# Fitting an antibody to a RESA N-terminal domain

An aspartate sits on a loop amid helices rich in lysines and hydrophobic side chains. It marks a site on our target, a Plasmodium RESA N-terminal domain-containing protein from a viral metagenome. Every structure and outcome here comes from computation, not from an assay.

The target sequence: MFSTKPTPVGEFNKEYFLFLKFIKIHLDDANFKSFYRKNKMMKETNPKFFIRTWYNRIGSKYHTQVMQRDVSFFMNKNYEDDVSDSGESNMLLKYINKFKESYDTLDQGIKDEFVNFIMSLTDKSFVYYK

The starting antibody Fv: VH: EVQLVESGGGLVQPGGSLRLSCAASGFTVSSYQMNWVRQAPGKGLEWVSYISAILGNRYYADSVKGRFTISRDNAKNSLYLQMNSLRAEDTAVYYCARASYLRVSNNYAILIEYWGQGTLVTVSS VL: DIVMTQSPLSLPVTPGEPASISCRSSQSLGFPDDPDDFDWYLQKPGQSPQLLIYLASNRASGVPDRFSGSGSGTDFTLKISRVEAEDVGVYYCMQNLYLYTFGQGTRLEIK

Co-folded model of the target and the binder:
Amino acid sequence: MFSTKPTPVGEFNKEYFLFLKFIKIHLDDANFKSFYRKNKMMKETNPKFFIRTWYNRIGSKYHTQVMQRDVSFFMNKNYEDDVSDSGESNMLLKYINKFKESYDTLDQGIKDEFVNFIMSLTDKSFVYYK
Amino acid sequence: EVQLVESGGGLVQPGGSLRLSCAASGFTVSSYQMNWVRQAPGKGLEWVSYISAILGNRYYADSVKGRFTISRDNAKNSLYLQMNSLRAEDTAVYYCARASYLRVSNNYAILIEYWGQGTLVTVSS
Amino acid sequence: DIVMTQSPLSLPVTPGEPASISCRSSQSLGFPDDPDDFDWYLQKPGQSPQLLIYLASNRASGVPDRFSGSGSGTDFTLKISRVEAEDVGVYYCMQNLYLYTFGQGTRLEIK
């Protein structure tokens, strides 16, 4: 009956969960189901968690690089691991790094979709918190 | 153009072994989930196994676990099914099939879209 | 272990009349707010299977609009608004939430 108007957090979360589905279909990691369920539970209790975490880890640091389609920052394994509530964020970064390790062997359409997700999520988080 | 060509089917005795091959063209085999699906004569479809794209994780139906091994050779762009300890109930046409990925609204669909013509395996005394 | 149960298993139809095939899963095929991981396939006589419907309700490329899918959770339906001779074959539902499971198949025949 009532139409739902998009919100910045809602639009980020739609793209974020679509990106998780993208990771699932291309990596199909055995631990993905547990990871996905925990993310769904977090969305219900703290819907801003994902956009805030993405901004803090990626958007605030790499927006300029990402907007130039430069995602090389994931190849650097010296990212921060000191946030205890970021166990799910650390798992996501591990999935992204696994994807990048095989990047050169992937069909171009898959490569482009990966970069487009990173650009979209990064820009949304940056715009929301700038 | 995507093409899948199975080979290696034939007649084998119970307890024997057979290796099926699937030559792929038009795509890179390691970029896609690759499946084996079988169909016993006059029966329905049964999913057998798949190997995931990037990580190459291998999954099996309970009916074949411990007896069948899925693998791929990226240099030859080919998929394989090693079948050991064969039983009469393994008699079937075996299809090689590739998944496709499609963004639909707020989801990704994974579709078993491309199928080969199948290769017949007969397990009989 | 997800079990997929189709009904009917045999479906004789007069050309031009509608047809309906039901499929029930032993458990829900989607998280809340997610589309259901449920597909329909057709195997025409002498052919490999072909995808008809994905995510319960989306027609695959080249599938005529007389085919429609509906349902959610555990109960799904494939409808053909006007059956044509080329629609003969065996229709399979399939879940893809956890690996893959096909239903038993519904043989559609022209009577």

Numbering is sequential along each chain. Antibody residues are marked heavy or light, and unmarked residues belong to the target. Each mutant is compared with the parent sequence, the best design so far.

## The Lys21 and Tyr36 helices

Heavy Ser52 rests against Asp28, while heavy Asn106 grazes Lys14 and Leu18. Would heavy Ser52Gly with Asn106Asp be worth keeping? Not especially; predicted binding barely changes. The aspartate gains a salt bridge to Lys14 and a backbone hydrogen bond to Lys21, but the glycine nearly loses Asp28. The effects may cancel.

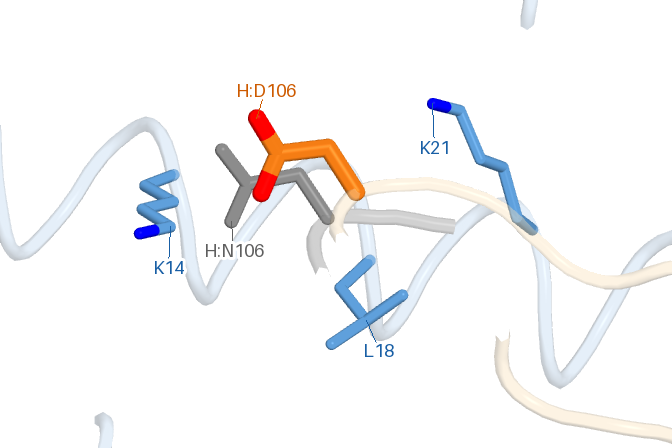
Heavy Asn106Asp beside Lys14, Leu18 and Lys21, with the old side chain gray, the new one orange and the target blue. The close-ups each come from a single predicted structure, whose polar contacts are dashed; the discussion ignores those that don't recur across predictions.

Heavy Tyr32 has no lasting target contact, and light Phe31 lies against Tyr36 and Arg37. Is heavy Tyr32Leu with light Phe31Asn a gain, a loss or a wash? A predicted wash. The leucine makes no steady contact and the asparagine only brushes Lys40, so the phenyl ring may contribute little.

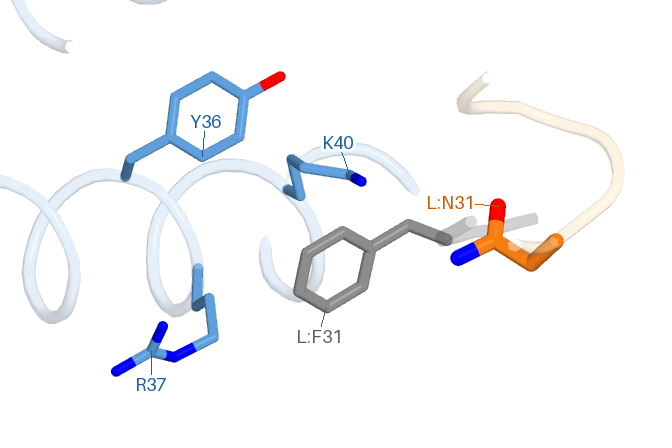
Light Phe31Asn with Tyr36, Arg37 and Lys40.

Heavy Asn107 just reaches Leu18. Is heavy Asn107Asp tolerated? Yes, with predicted affinity about unchanged. A salt bridge to Lys21 forms, perhaps repaying only the cost of drawing both charges out of water.

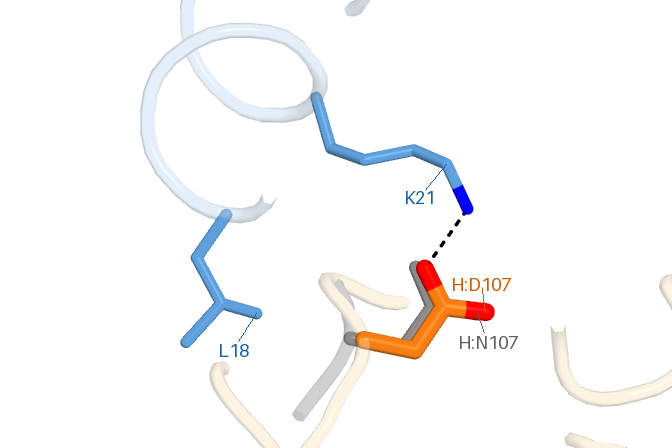
Heavy Asn107Asp with Leu18 and Lys21.

## Around Leu27 and Asp28

Heavy Leu55 contacts Leu27 and Asp29, and heavy Arg103 leans on Phe117. Does heavy Leu55Gln with Arg103Thr bring stronger binding? No, predicted binding weakens. Glutamine keeps only Leu27, and threonine trades Phe117 for faint contact with Leu18 and Glu113. Either lost hydrophobic character or lost reach could be responsible.

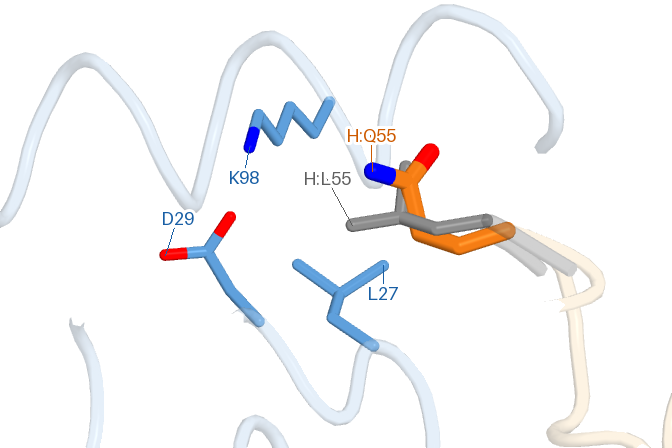
Heavy Leu55Gln with Leu27, Asp29 and Lys98.

Heavy Ser31 has no steady partner, heavy Tyr101 covers Ile25 and His26, and heavy Arg103 meets Phe117. Suppose we introduce heavy Ser31Val, Tyr101Leu and Arg103Asn: what happens? Binding is predicted to weaken greatly. The antibody finds no reliable placement, so contacts cannot explain the result or single out a mutation.

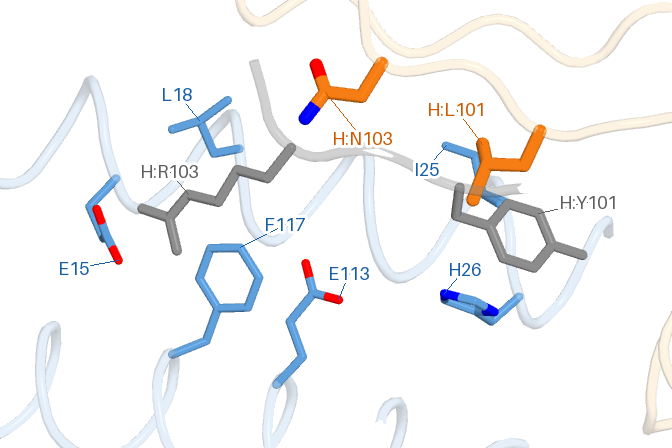
Heavy Tyr101Leu and Arg103Asn with Glu15, Leu18, Ile25, His26, Glu113 and Phe117.

Heavy Ser30 makes no steady contact, heavy Ser52 touches Asp28, and heavy Ile54 nestles among His26, Leu27, Phe99 and Leu106. Would heavy Ser30Tyr, Ser52Arg and Ile54Ser together be worth adopting? No, modelled binding declines. The tyrosine reaches Ser102 and Thr105. The arginine pairs with Asp28 but approaches the positive Lys24, and heavy Tyr50 loses Asp28. The serine hydrogen-bonds to Ser102 yet keeps only His26 of the old cluster, probably a poor exchange.

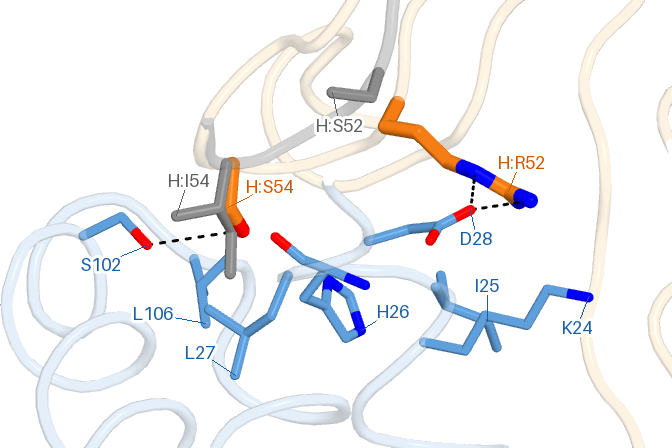
Heavy Ile54Ser and Ser52Arg with Lys24 through Asp28, Ser102 and Leu106.

## Tyr36 and the Leu106 region

Light Phe31 sits against Tyr36 and Arg37. Is light Phe31Tyr a gain, a loss or a wash? The prediction is a wash. The ring retains Tyr36, and its hydroxyl finds no evident partner.

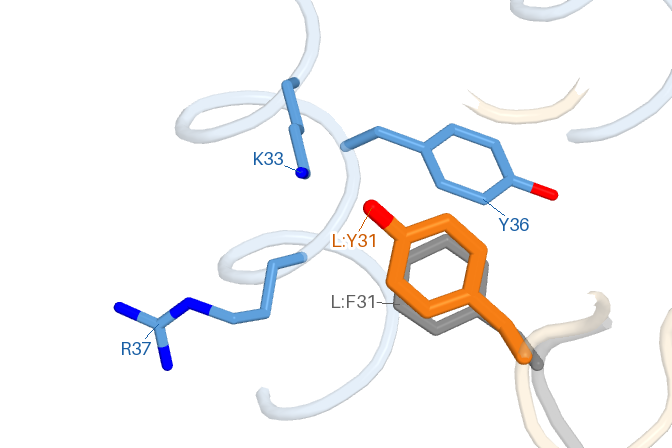
Light Phe31Tyr with Lys33, Tyr36 and Arg37.

Heavy Ser31 has no steady hold on the target. Is heavy Ser31Lys tolerated? Yes, and predicted affinity even improves, making this mutant the parent sequence. Lysine lies against the target's Asp107 and forms a salt bridge with it. Its length and charge probably recruit an acid that serine left unpaired.

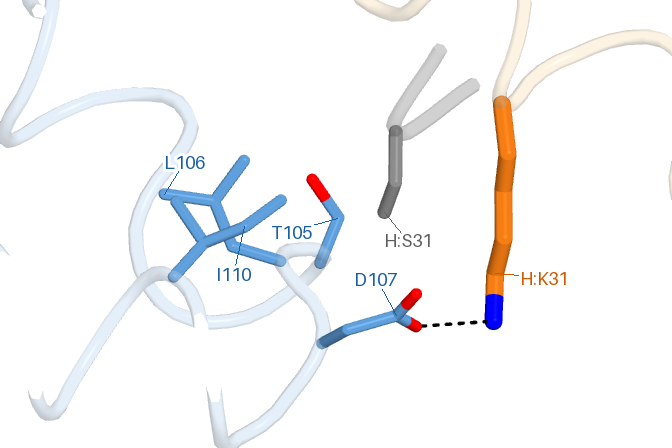
Heavy Ser31Lys with the target's Thr105, Leu106, Asp107 and Ile110.

Heavy Ile54 now touches Leu106, and heavy Leu55 touches Leu27. Does heavy Ile54Tyr with Leu55Trp bring stronger binding? Yes, in the prediction, and both mutations join the parent sequence. Tyrosine covers Thr105, Leu106 and Ile110. Tryptophan spans His26, Leu27, Phe99, Ser102 and Leu106 and hydrogen-bonds to the Lys98 backbone. Together the rings likely bury more of this hydrophobic patch.

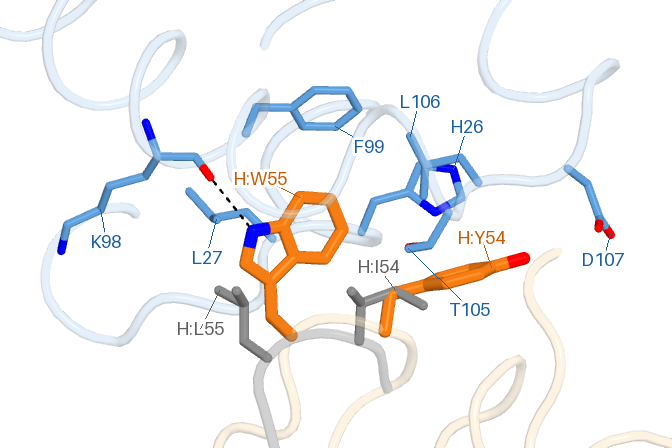
Heavy Leu55Trp and Ile54Tyr with the target's His26, Leu27, Lys98, Phe99 and Thr105 through Asp107.

Heavy Tyr54 covers Thr105, Leu106 and Ile110, while heavy Arg103 now contacts Leu18 and pairs with Glu113. What would heavy Tyr54Met with Arg103Lys do? Predicted binding would weaken. Lysine preserves the salt bridge but loses Leu18, and methionine only skims His26, Leu27, Ser102 and Leu106. Retaining charge and hydrophobicity seems insufficient without a close fit.

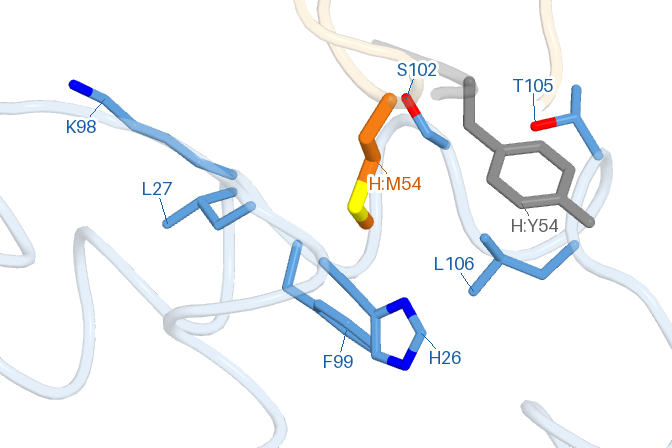
Heavy Tyr54Met with His26, Leu27, Lys98, Phe99, Ser102, Thr105 and Leu106.

## The light-chain edge and the Ile25 region

Light Asp33 forms a salt bridge with Lys43 in this parent sequence. Would light Asp33Gly be worth keeping? Not especially; computed binding hardly moves. Glycine has no steady contact, suggesting that the bridge adds little.

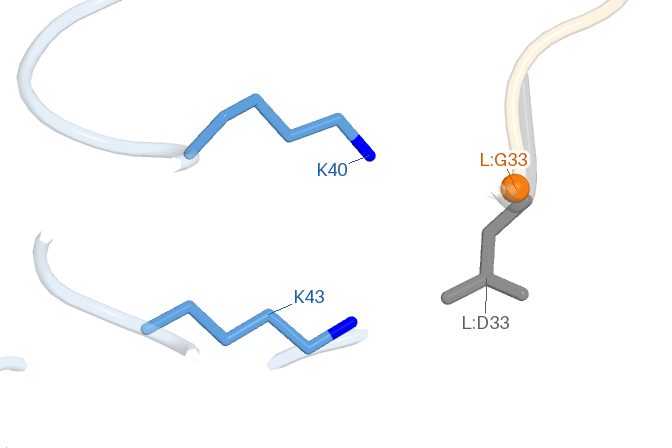
Light Asp33Gly with Lys40 and Lys43.

Heavy Asn106 makes a backbone hydrogen bond to Lys21, and light Phe31 contacts Arg37 and Lys40. Is heavy Asn106Gly with light Phe31Tyr a gain, a loss or a wash? A modelled wash. Glycine loses that bond and merely grazes Leu18, while tyrosine adds Tyr36. The changes may be minor or may offset each other.

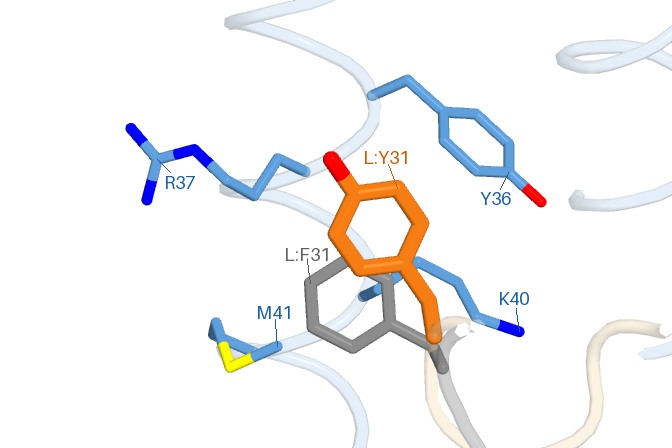
Light Phe31Tyr with Tyr36, Arg37, Lys40 and Met41.

Heavy Tyr101 contacts Ile25, His26 and Ile110, heavy Val104 has no steady partner, and heavy Asn107 touches Lys21. Are heavy Tyr101Ile, Val104Leu and Asn107Asp tolerated together? Yes, predicted affinity improves, and all three enter the parent sequence. Isoleucine keeps Ile25 and His26, leucine stays unengaged, and aspartate adds a salt bridge to Lys21. That bridge brought no gain alone in the starting design, so the contacts leave the cause unclear.

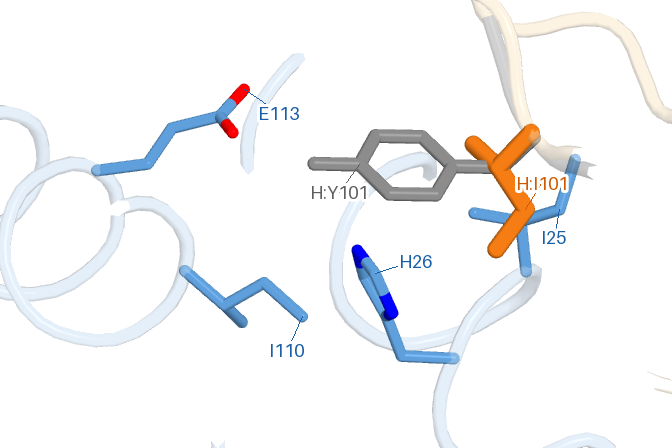
Heavy Tyr101Ile with Ile25, His26, Ile110 and Glu113.

Heavy Asn106 still bonds to Lys21, and light Phe31 now touches Lys24, Tyr36 and Arg37. Does heavy Asn106Gly with light Phe31Tyr strengthen binding in this setting? No; predicted binding roughly matches the parent sequence. Glycine preserves the backbone bond and tyrosine keeps Tyr36 and Arg37, so little changes.

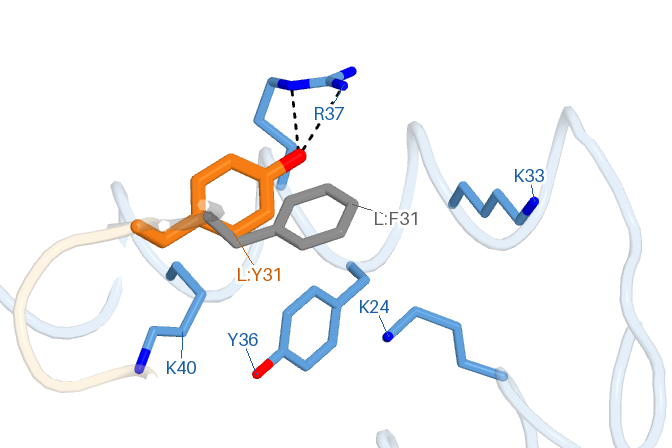
Light Phe31Tyr with Lys24, Lys33, Tyr36, Arg37 and Lys40.

## The Phe99 patch and its neighbors

Heavy Trp55 fills the patch around Phe99, while heavy Asn106 and light Pro32 make backbone hydrogen bonds to Lys21 and Lys40, respectively. Suppose we introduce heavy Trp55Lys, heavy Asn106Val and light Pro32Arg: how does binding respond? It is predicted to weaken. Arginine pairs with Glu44, but both backbone bonds disappear, and lysine offers only a hydrogen bond to the Leu27 backbone. Losing the tryptophan's broad contact is a plausible cause, though not an isolated one.

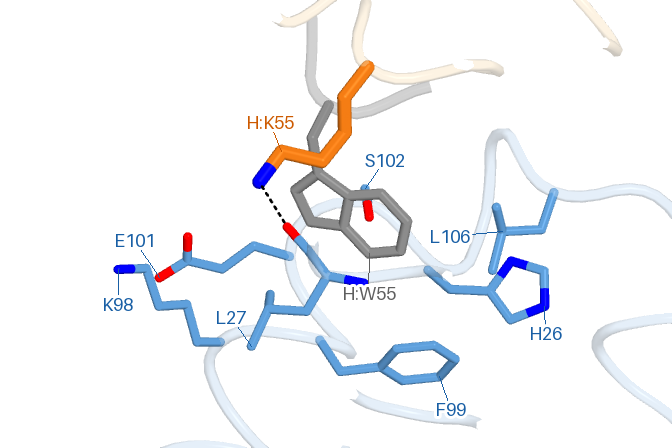
Heavy Trp55Lys with His26, Leu27, Lys98, Phe99, Glu101, Ser102 and Leu106.

Heavy Tyr50 touches and hydrogen-bonds to Asp28, and heavy Ile101 contacts Ile25 and His26. Would heavy Tyr50Phe with Ile101Ala be worth adopting? No, predicted binding declines. Phenylalanine lacks the bonding hydroxyl, and alanine loses His26. Either loss may matter, even though heavy Gln33 picks up a bond to Asp28.

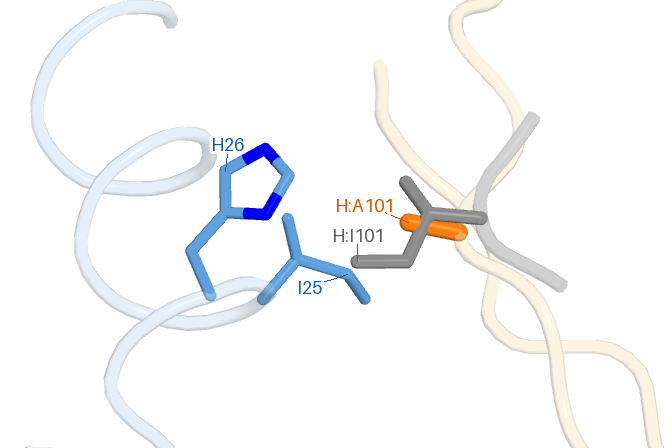
Heavy Ile101Ala with Ile25 and His26.

## What the site favors

The best design carries heavy Ser31Lys, Ile54Tyr, Leu55Trp, Tyr101Ile, Val104Leu and Asn107Asp. Its interface is confidently modelled, and its predicted binding is far better than at the start.

Its sequence: VH: EVQLVESGGGLVQPGGSLRLSCAASGFTVSKYQMNWVRQAPGKGLEWVSYISAYWGNRYYADSVKGRFTISRDNAKNSLYLQMNSLRAEDTAVYYCARASILRLSNDYAILIEYWGQGTLVTVSS VL: DIVMTQSPLSLPVTPGEPASISCRSSQSLGFPDDPDDFDWYLQKPGQSPQLLIYLASNRASGVPDRFSGSGSGTDFTLKISRVEAEDVGVYYCMQNLYLYTFGQGTRLEIK

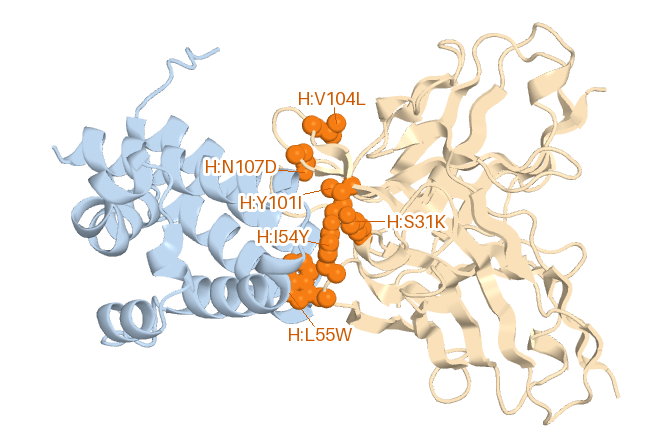
The whole final complex, with the target pale blue, the antibody pale orange and side chains that differ from the start as orange spheres.

The predictions favor large aromatics at heavy 54 and 55, covering Leu27, Phe99, Leu106 and Ile110, and a lysine at heavy 31 facing the target's Asp107. They also favor retaining heavy Tyr50 and a small heavy Ser52 at Asp28, a hydrophobic side chain such as isoleucine at heavy 101, and heavy Arg103 opposite Glu113. Heavy Asp107 complements Lys21, though its own benefit is unproven. Heavy Tyr108, never mutated, spreads across Leu18, Lys21, Phe22 and Ile25.

Light 31, light 33 and heavy 106 appear more forgiving. Judging from combined mutations, the predictions argue against small or polar replacements in the hydrophobic patch, shortening heavy 103, crowding Asp28, and giving up close packing for a new salt bridge.